A nanobody against a PepSY domain-containing protein

The binder covers a mixed surface on a PepSY domain-containing protein from Alphaproteobacteria. A helix and the neighbouring strands present hydrophobic side chains with charged ones at their rim, and beside them lie two loops, each with a proline and acidic residues. Every structure and every effect on binding described here is predicted by computation, not measured.

The target sequence, which may be one domain of the protein, is: MSTAVFGLFSSFGGLVANAQTSDVEDVKNLLAAQVRDQGHTCDEPQSATKEENLSKPDEEVWDLECEDATYRVKLVPDMAAEIEKIE

The starting binder, a nanobody of 121 residues, is: QVQLVETGGGSVQAGDSLTLSCAASERISSFFYLGWYRQVPGKEREPVAALWGLDGSLNYADSVEGRFTISRDNAKNTMYLRMSSLKPEDTAVYYCAARKSLSSPDPYLYWGQGTQVTVSS

Here is the predicted structure of the unmutated complex.
Amino acid sequence: MSTAVFGLFSSFGGLVANAQTSDVEDVKNLLAAQVRDQGHTCDEPQSATKEENLSKPDEEVWDLECEDATYRVKLVPDMAAEIEKIE
Amino acid sequence: QVQLVETGGGSVQAGDSLTLSCAASERISSFFYLGWYRQVPGKEREPVAALWGLDGSLNYADSVEGRFTISRDNAKNTMYLRMSSLKPEDTAVYYCAARKSLSSPDPYLYWGQGTQVTVSS
Repeated sequence: MSTAVFGLFSSFGGLVANAQTSDVEDVKNLLAAQVRDQGHTCDEPQSATKEENLSKPDEEVWDLECEDATYRVKLVPDMAAEIEKIE
Repeated sequence: QVQLVETGGGSVQAGDSLTLSCAASERISSFFYLGWYRQVPGKEREPVAALWGLDGSLNYADSVEGRFTISRDNAKNTMYLRMSSLKPEDTAVYYCAARKSLSSPDPYLYWGQGTQVTVSS
């Protein structure tokens, strides 16, 4: 609701806080690139959400929402990411 | 190409603390994955703690959660494992591992040579 107000005094304000918002952009774009590299379509990455309950030291799980599809991306440090289309 | 060297291992008594270090031969600030593993002779290497570069999250095996802390110092290209409240079952060779990027070719991980931790009761 009150979104616009903060842009004014945050430079900072945001401080470096603006870096936090771009972290989410970085994650969804990186996951989208990996999904595309493995031959799937992702027209417009919209969000990336970590599945904390499925994540552990050797496994991190993300749901990537694209405009045309939703993917579950399982990251394992010693293998290629496992990608499952779930939408 | 990435060289990883563990230091800080040794023999301690139950309840003691140790900090392991893993020095890297190149910048680790953008690495996709930094992790600690351990291996007891005759058993498979198991994950202990990890720092995931995608979101900066830290993950721990259930057996060490609350006692071990993974961290890094990007200026020194060094990752750490602070181990407190050590138990005899923490006795193992500890290895650090790193993966540079999500799209790395196979094999993906670089490994150190290991450092021995021995915890006496």

Numbering runs sequentially along each chain and follows no antibody scheme. At the start, the binder's CDR2 lies across the helix, the strands and the target's P57 loop, with W52 spanning both loops. CDR3 meets the P77 loop and the helix, and CDR1 adds F32 and Y33. Each mutant is made from the running best, initially this design, and compared with it.

The first mutant is S57K, at a CDR2 serine that hydrogen-bonds to the target's K50 and E60. The variant is predicted to engage the target less strongly than the running best. The lysine forms a salt bridge with E52 but sits near K50, and the serine's hydrogen bonds are gone, as are binder contacts from Y33 and A50 to the target's P57. A small hydroxyl probably suits this site of mixed charge better than a long cation.

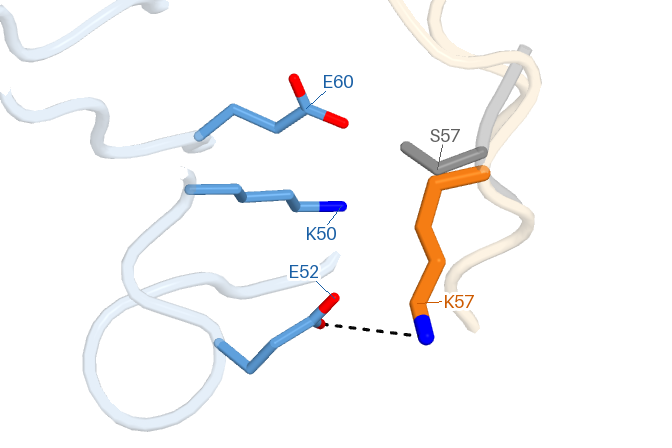
S57K beside the target's K50, E52 and E60, with the old side chain gray, the new one orange and target residues blue. Dashes in these pictures mark polar contacts in a single prediction; the text counts only contacts that most of the models share.

R99Y replaces a CDR3 arginine that lies against the target's P77 and hydrogen-bonds to the backbone of V76, P77 and M79. The substitution compromises predicted affinity. Tyrosine rests on P77 and D78 but makes none of those bonds, and new ones from the binder's W52 and N59 apparently fail to compensate. Arginine can donate to several backbone carbonyls at once, which a ring cannot imitate.

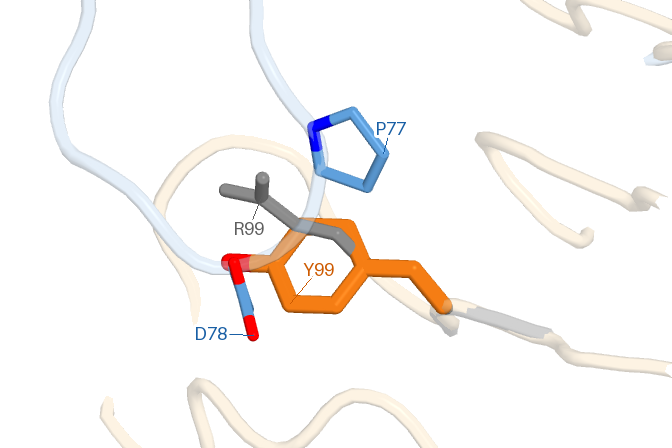
R99Y near the target's P77 and D78, with the old binder laid onto the new pose.

S57P returns to the serine that bonds to the target's K50 and E60. In the model, this mutant associates far less readily than the running best. No reliable bound arrangement emerges. Proline lacks the hydroxyl and restricts the backbone, so it may distort CDR2.

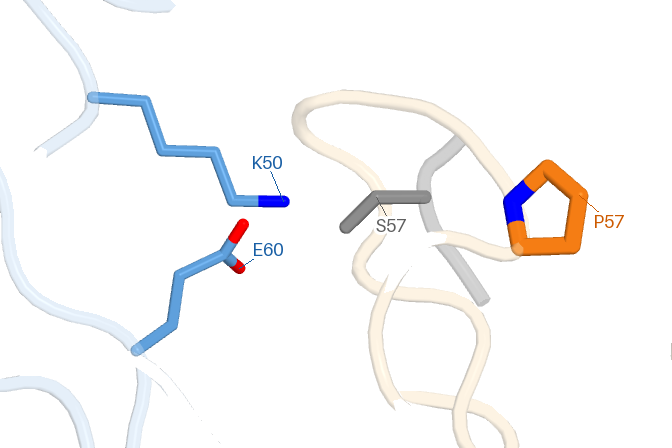
S57P with the target's K50 and E60.

L102F enlarges a CDR3 leucine that rests against Q34 on the target's helix. With this substitution, we expect steady binding. The ring keeps Q34 and reaches L75, and the binder's W52 gains a hydrogen bond to the backbone of P57. There seems to be room for the bulk but little reward, and the running best stands.

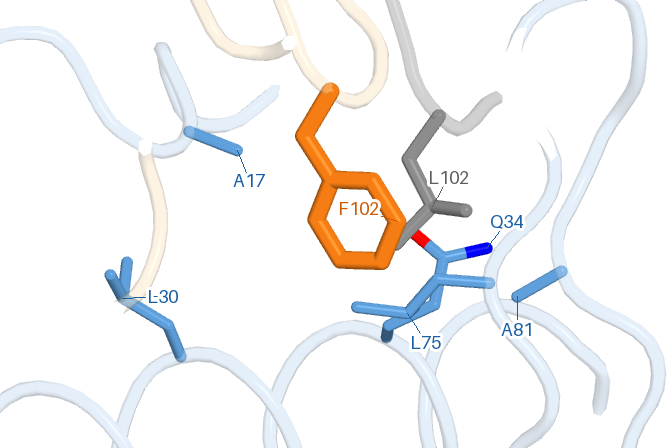
L102F among the target's L30, Q34 and L75.

D55K reverses the charge of a CDR2 aspartate that forms a salt bridge with the target's K50, lies near the like-charged E60 and touches W62. The variant is computed to engage the target about as strongly as the running best. The pose shifts, placing the lysine against D23 and V27, while the binder's N59 and the backbone of L58 bond to K50. These new partners may offset the lost salt bridge. The substitution is not kept.

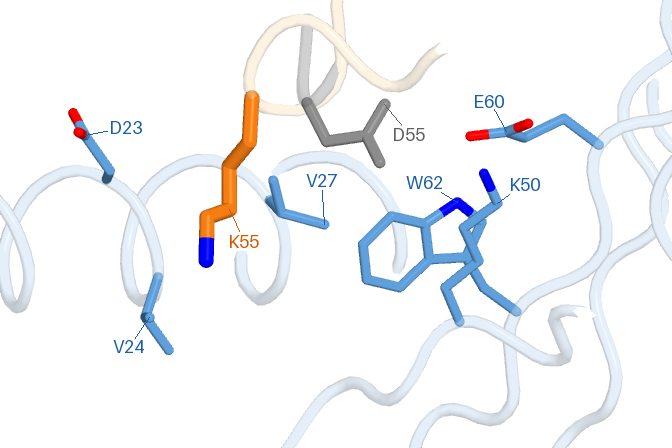
D55K with the target's D23, V27, K50, E60 and W62.

L54Y+D55G+Y108G alters that aspartate and two more binder residues: L54, which nestles among the target's V27, L30, L31 and W62, and Y108, which covers D78, M79 and A80. The combination lowers predicted affinity. Y54 and G55 only graze V27, and G108 has no lasting contact. Losing the leucine's hydrophobic fit is a plausible cause, but the three effects cannot be separated.

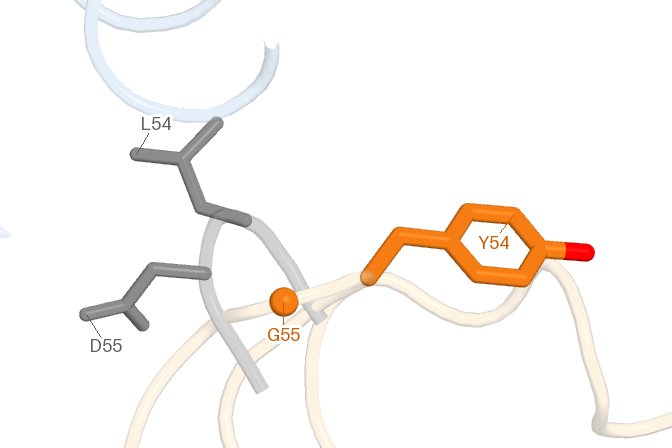
L54Y+D55G, with the old binder laid onto the new pose.

Y108F removes just the hydroxyl from the CDR3 tyrosine over the target's D78, M79 and A80. The mutant is predicted to associate about as readily as the running best, which stays in place. Phenylalanine touches the same residues, so the hydroxyl appears dispensable.

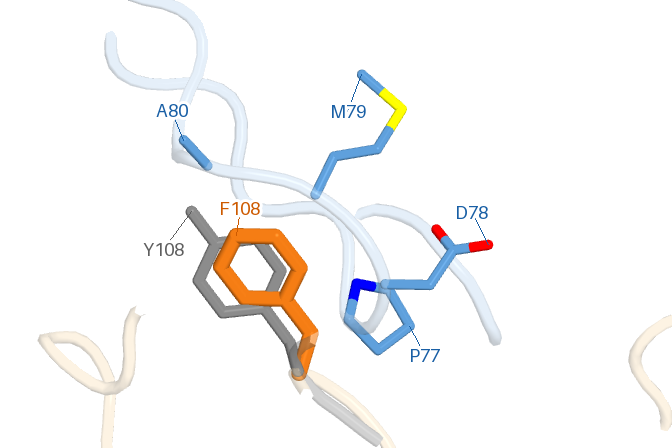
Y108F over the target's P77, D78, M79 and A80.

D55E adds a methylene to the aspartate that pairs with the target's K50 and touches W62. Here we expect much looser binding. The model finds no dependable pose. Since lysine is tolerated at this position, length alone is not the explanation; a longer acid may bring its charge awkwardly close to the target's E60.

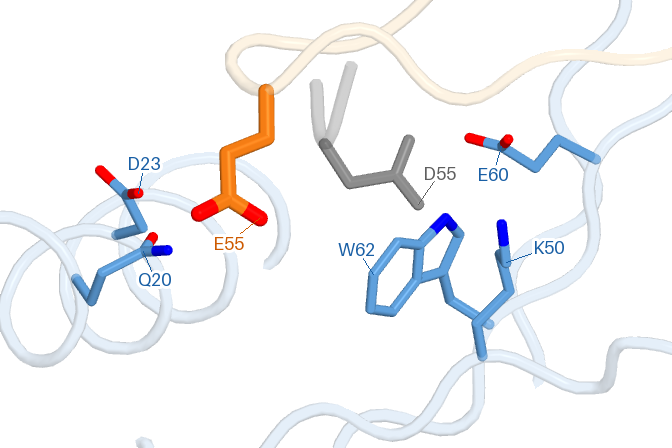
D55E near the target's K50, E60 and W62, with the variant laid onto the earlier design's pose.

Y33R+S103P+Y108H changes three binder residues. Y33 bonds to the backbone of the target's P57 and touches P77, S103 brushes Q34, and Y108 covers D78, M79 and A80. The variant engages the target less strongly in the prediction. R33 and P103 preserve the old contacts, but H108 makes no stable one, the binder's W52 leaves P77, and L102 leaves Q34. Thinner packing may be responsible, though no single substitution can be blamed.

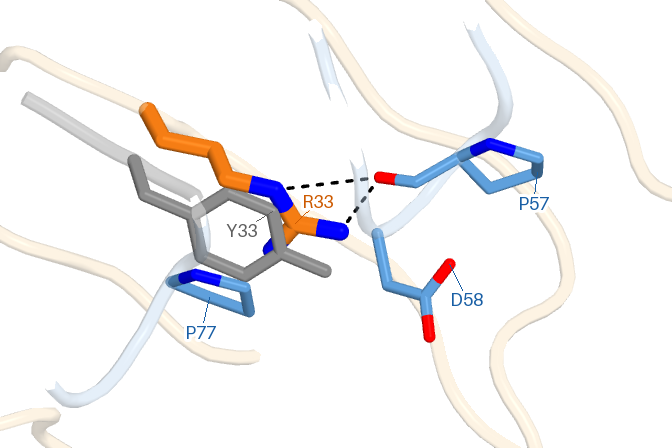
Y33R with the target's P57, D58 and P77.

L102I swaps the leucine against the target's Q34 for its isomer. The substitution boosts predicted affinity and becomes the running best. Isoleucine still touches Q34, and the binder's W52 bonds to the backbone of P57. That bond also appears with L102F, to no benefit, so the contacts do not explain the gain. Branching nearer the backbone may help settle CDR3.

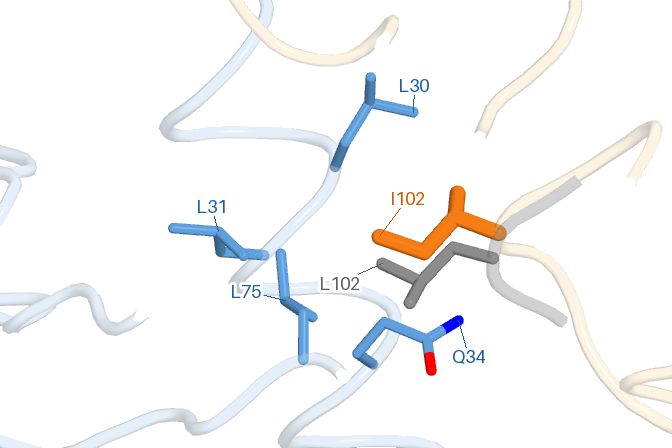
L102I beside the target's L30, L31, Q34 and L75.

D55E is now made alongside I102, again replacing the aspartate that meets the target's K50 and W62. The mutant is modelled as associating far less readily than the running best. This time a pose is found, with the glutamate against V24 and without the salt bridge. Keeping the charge evidently does not guarantee keeping the interaction.

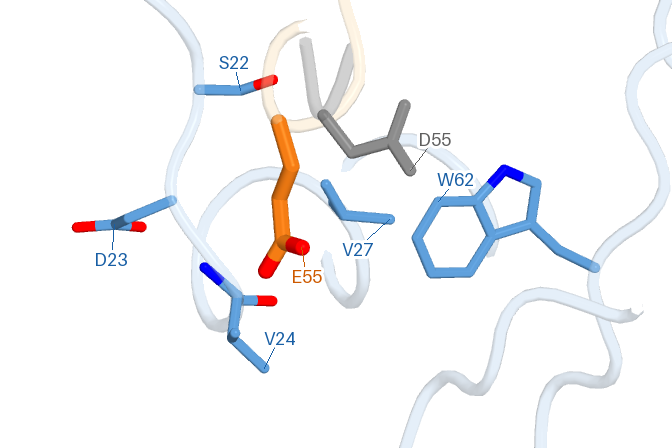
D55E near the target's D23, V24, V27 and W62, with the old binder laid onto the new pose.

Y33R+L54I+R99N touches all three CDRs: Y33 lies on the target's P77, L54 sits between the helix and W62, and R99 bonds to the backbone of the P77 loop. With these together, we expect much looser binding. No credible pose results. Asparagine may be too short to replace arginine, and isoleucine may fit the hydrophobic patch poorly, but neither is tested alone.

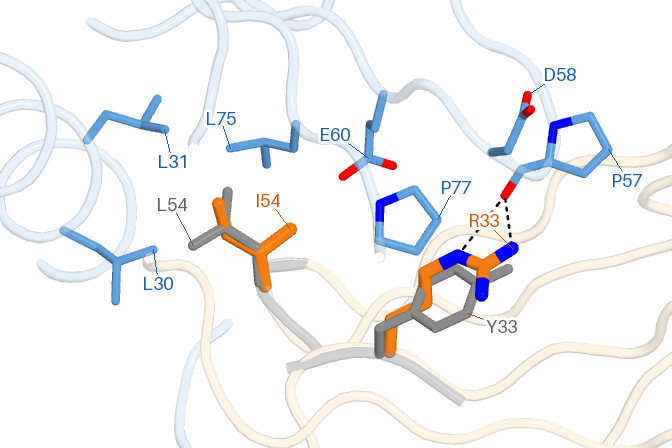
The L54I and Y33R substitutions with the target's L30, L31, P57, D58, L75 and P77.

S103R puts a long cation in place of a CDR3 serine that only brushes the target's Q34. The variant is predicted to engage the target about as strongly as the running best, and is not carried forward. Arginine makes the same glancing contact, suggesting a position at the margin of the interface.

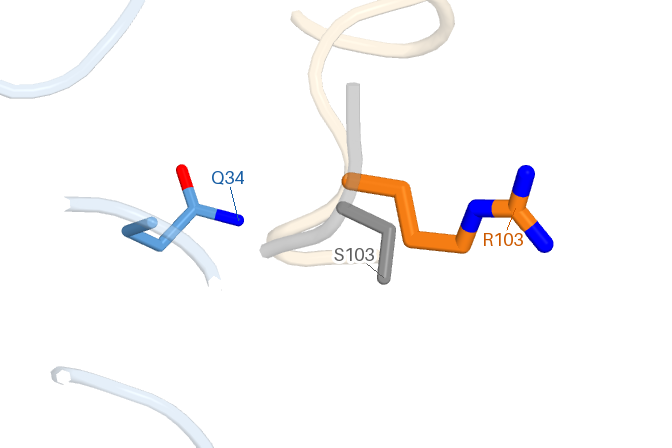
S103R next to the target's Q34.

N59Y replaces a CDR2 asparagine that lies against the target's K56 and P57. The substitution raises predicted affinity and joins I102 in the running best. Tyrosine packs along S55, K56, P57 and E60 and hydrogen-bonds to K50 and E60. The binder's I102 also reaches L75, although S57 loses its bond to E60 and Y33 its bond to P57. The likely advantage is a ring that covers the loop while carrying a hydroxyl to the charged pair.

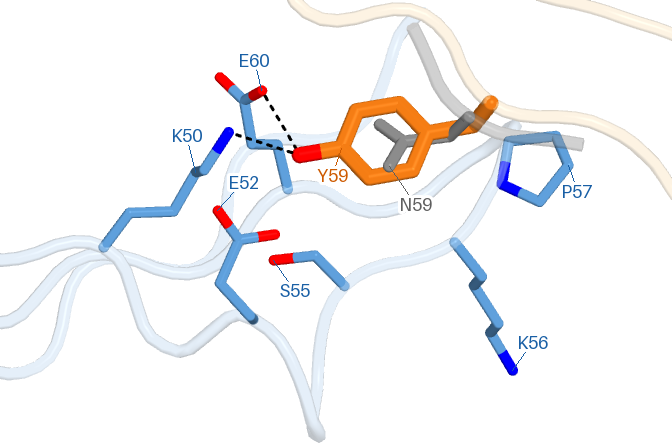
N59Y among the target's K50, S55, K56, P57 and E60.

R99F again replaces the arginine bonded to the backbone of the target's V76, P77 and M79. This mutant associates far less readily than the running best, according to the model. Phenylalanine touches P77 and D78 without hydrogen bonds, and the binder's Y108 comes away from D78 and M79. As with tyrosine, packing seems a poor exchange for bonds to the backbone.

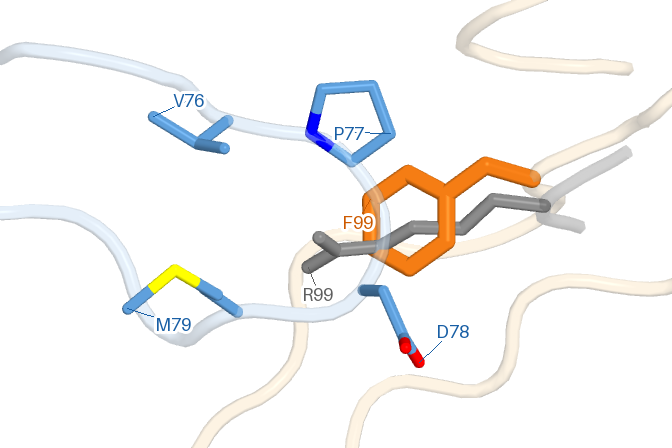
R99F with the target's V76, P77, D78 and M79.

Y108F is repeated on the present running best, where the tyrosine touches the target's D78 and M79. If we introduce it, predicted binding holds steady. The ring keeps both contacts, while the binder's L54 loses L31 and I102 loses L75. The hydroxyl again seems unimportant, and the running best is unchanged.

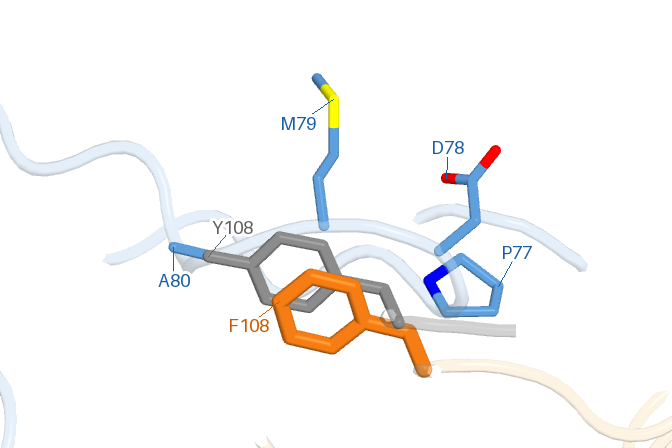
Y108F beside the target's P77, D78, M79 and A80.

K100R+P105R+Y108I reworks CDR3, where K100 and P105 have no persistent target contact and Y108 rests on D78 and M79. The variant is computed to engage the target more strongly, and all three substitutions enter the running best. R105 forms a salt bridge with D37 on the helix, while R100 and I108 make no lasting contact. The binder's S104 now meets Q38 and A80, and P107 meets M79. The salt bridge and a reseated loop are plausible causes, but the credit belongs to the set.

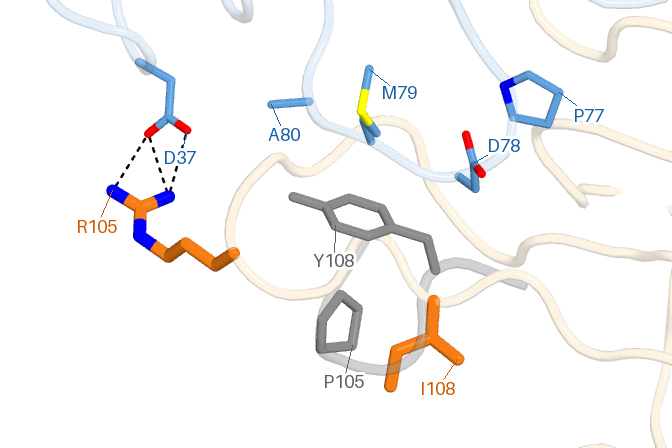
The Y108I and P105R substitutions with the target's D37, D78, M79 and A80.

Y59N+I102L+R105P restores three starting residues. It removes the tyrosine bonded to the target's K50 and E60, the isoleucine on Q34 and L75, and the arginine paired with D37. The combination reduces predicted affinity. N59 holds only K56, L102 only Q34, and P105 has no stable partner, while the binder's S104 leaves Q38 and A80. This agrees with the earlier gains, though it does not isolate R105.

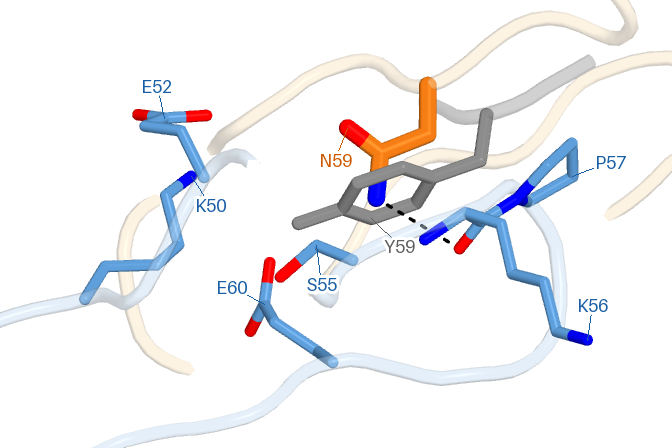
Y59N with the target's K50, S55, K56, P57 and E60.

S104E lengthens and charges the CDR3 serine that touches the target's Q38 and A80. The mutant is predicted to associate less readily than the running best and is not kept. Glutamate adds contact with Q34 and hydrogen bonds to Q38 and the backbone of A81, but the binder's L54 loses L31 and I102 loses L75. The lost hydrophobic packing, or the cost of confining an acid, may outweigh the new bonds.

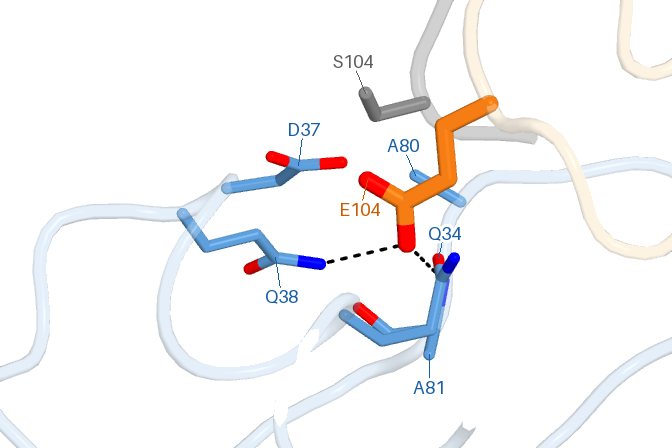
S104E among the target's Q34, D37, Q38, A80 and A81.

The best design overall carries N59Y+K100R+L102I+P105R+Y108I. It is predicted to bind far better than the starting nanobody, with a confidently modelled interface.

Its sequence is: QVQLVETGGGSVQAGDSLTLSCAASERISSFFYLGWYRQVPGKEREPVAALWGLDGSLYYADSVEGRFTISRDNAKNTMYLRMSSLKPEDTAVYYCAARRSISSRDPILYWGQGTQVTVSS

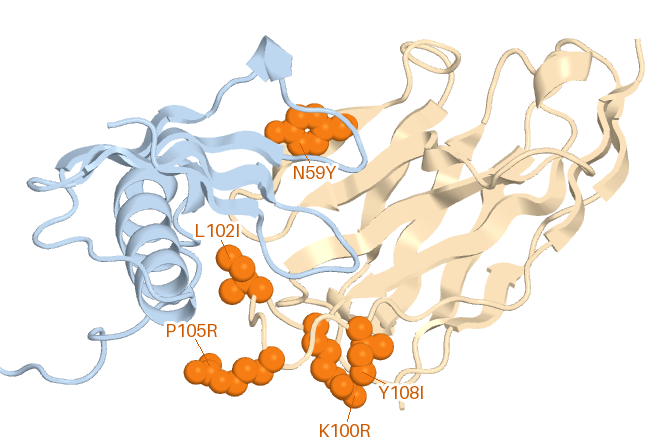
The final complex, with the target pale blue, the binder pale orange and the side chains that differ from the start as orange spheres.

The predictions favor a binder that combines hydrophobic packing with well-placed polar groups. R99 supplies hydrogen bonds to the backbone of the target's P77 loop, and aromatic replacements fare poorly. W52 spans both target loops, and L54 fills the patch formed by V27, L30, L31 and W62, although W52 is never varied and L54 only in combination. Near the target's K50 and E60, the preference is for a small serine at binder position 57 and a tyrosine at 59. Along the helix, it is for isoleucine at 102 and, as part of a reworked CDR3, arginine at 105 facing D37.

Binder position 103 tolerates arginine, and 108 needs no hydroxyl, nor even a ring in the final CDR3. Position 55 accepts aspartate or, with a shifted pose, lysine. The predictions advise against glutamate at 55 or 104 and against lysine or proline at 57, and they suggest that a new contact is worth little if it displaces good ones nearby.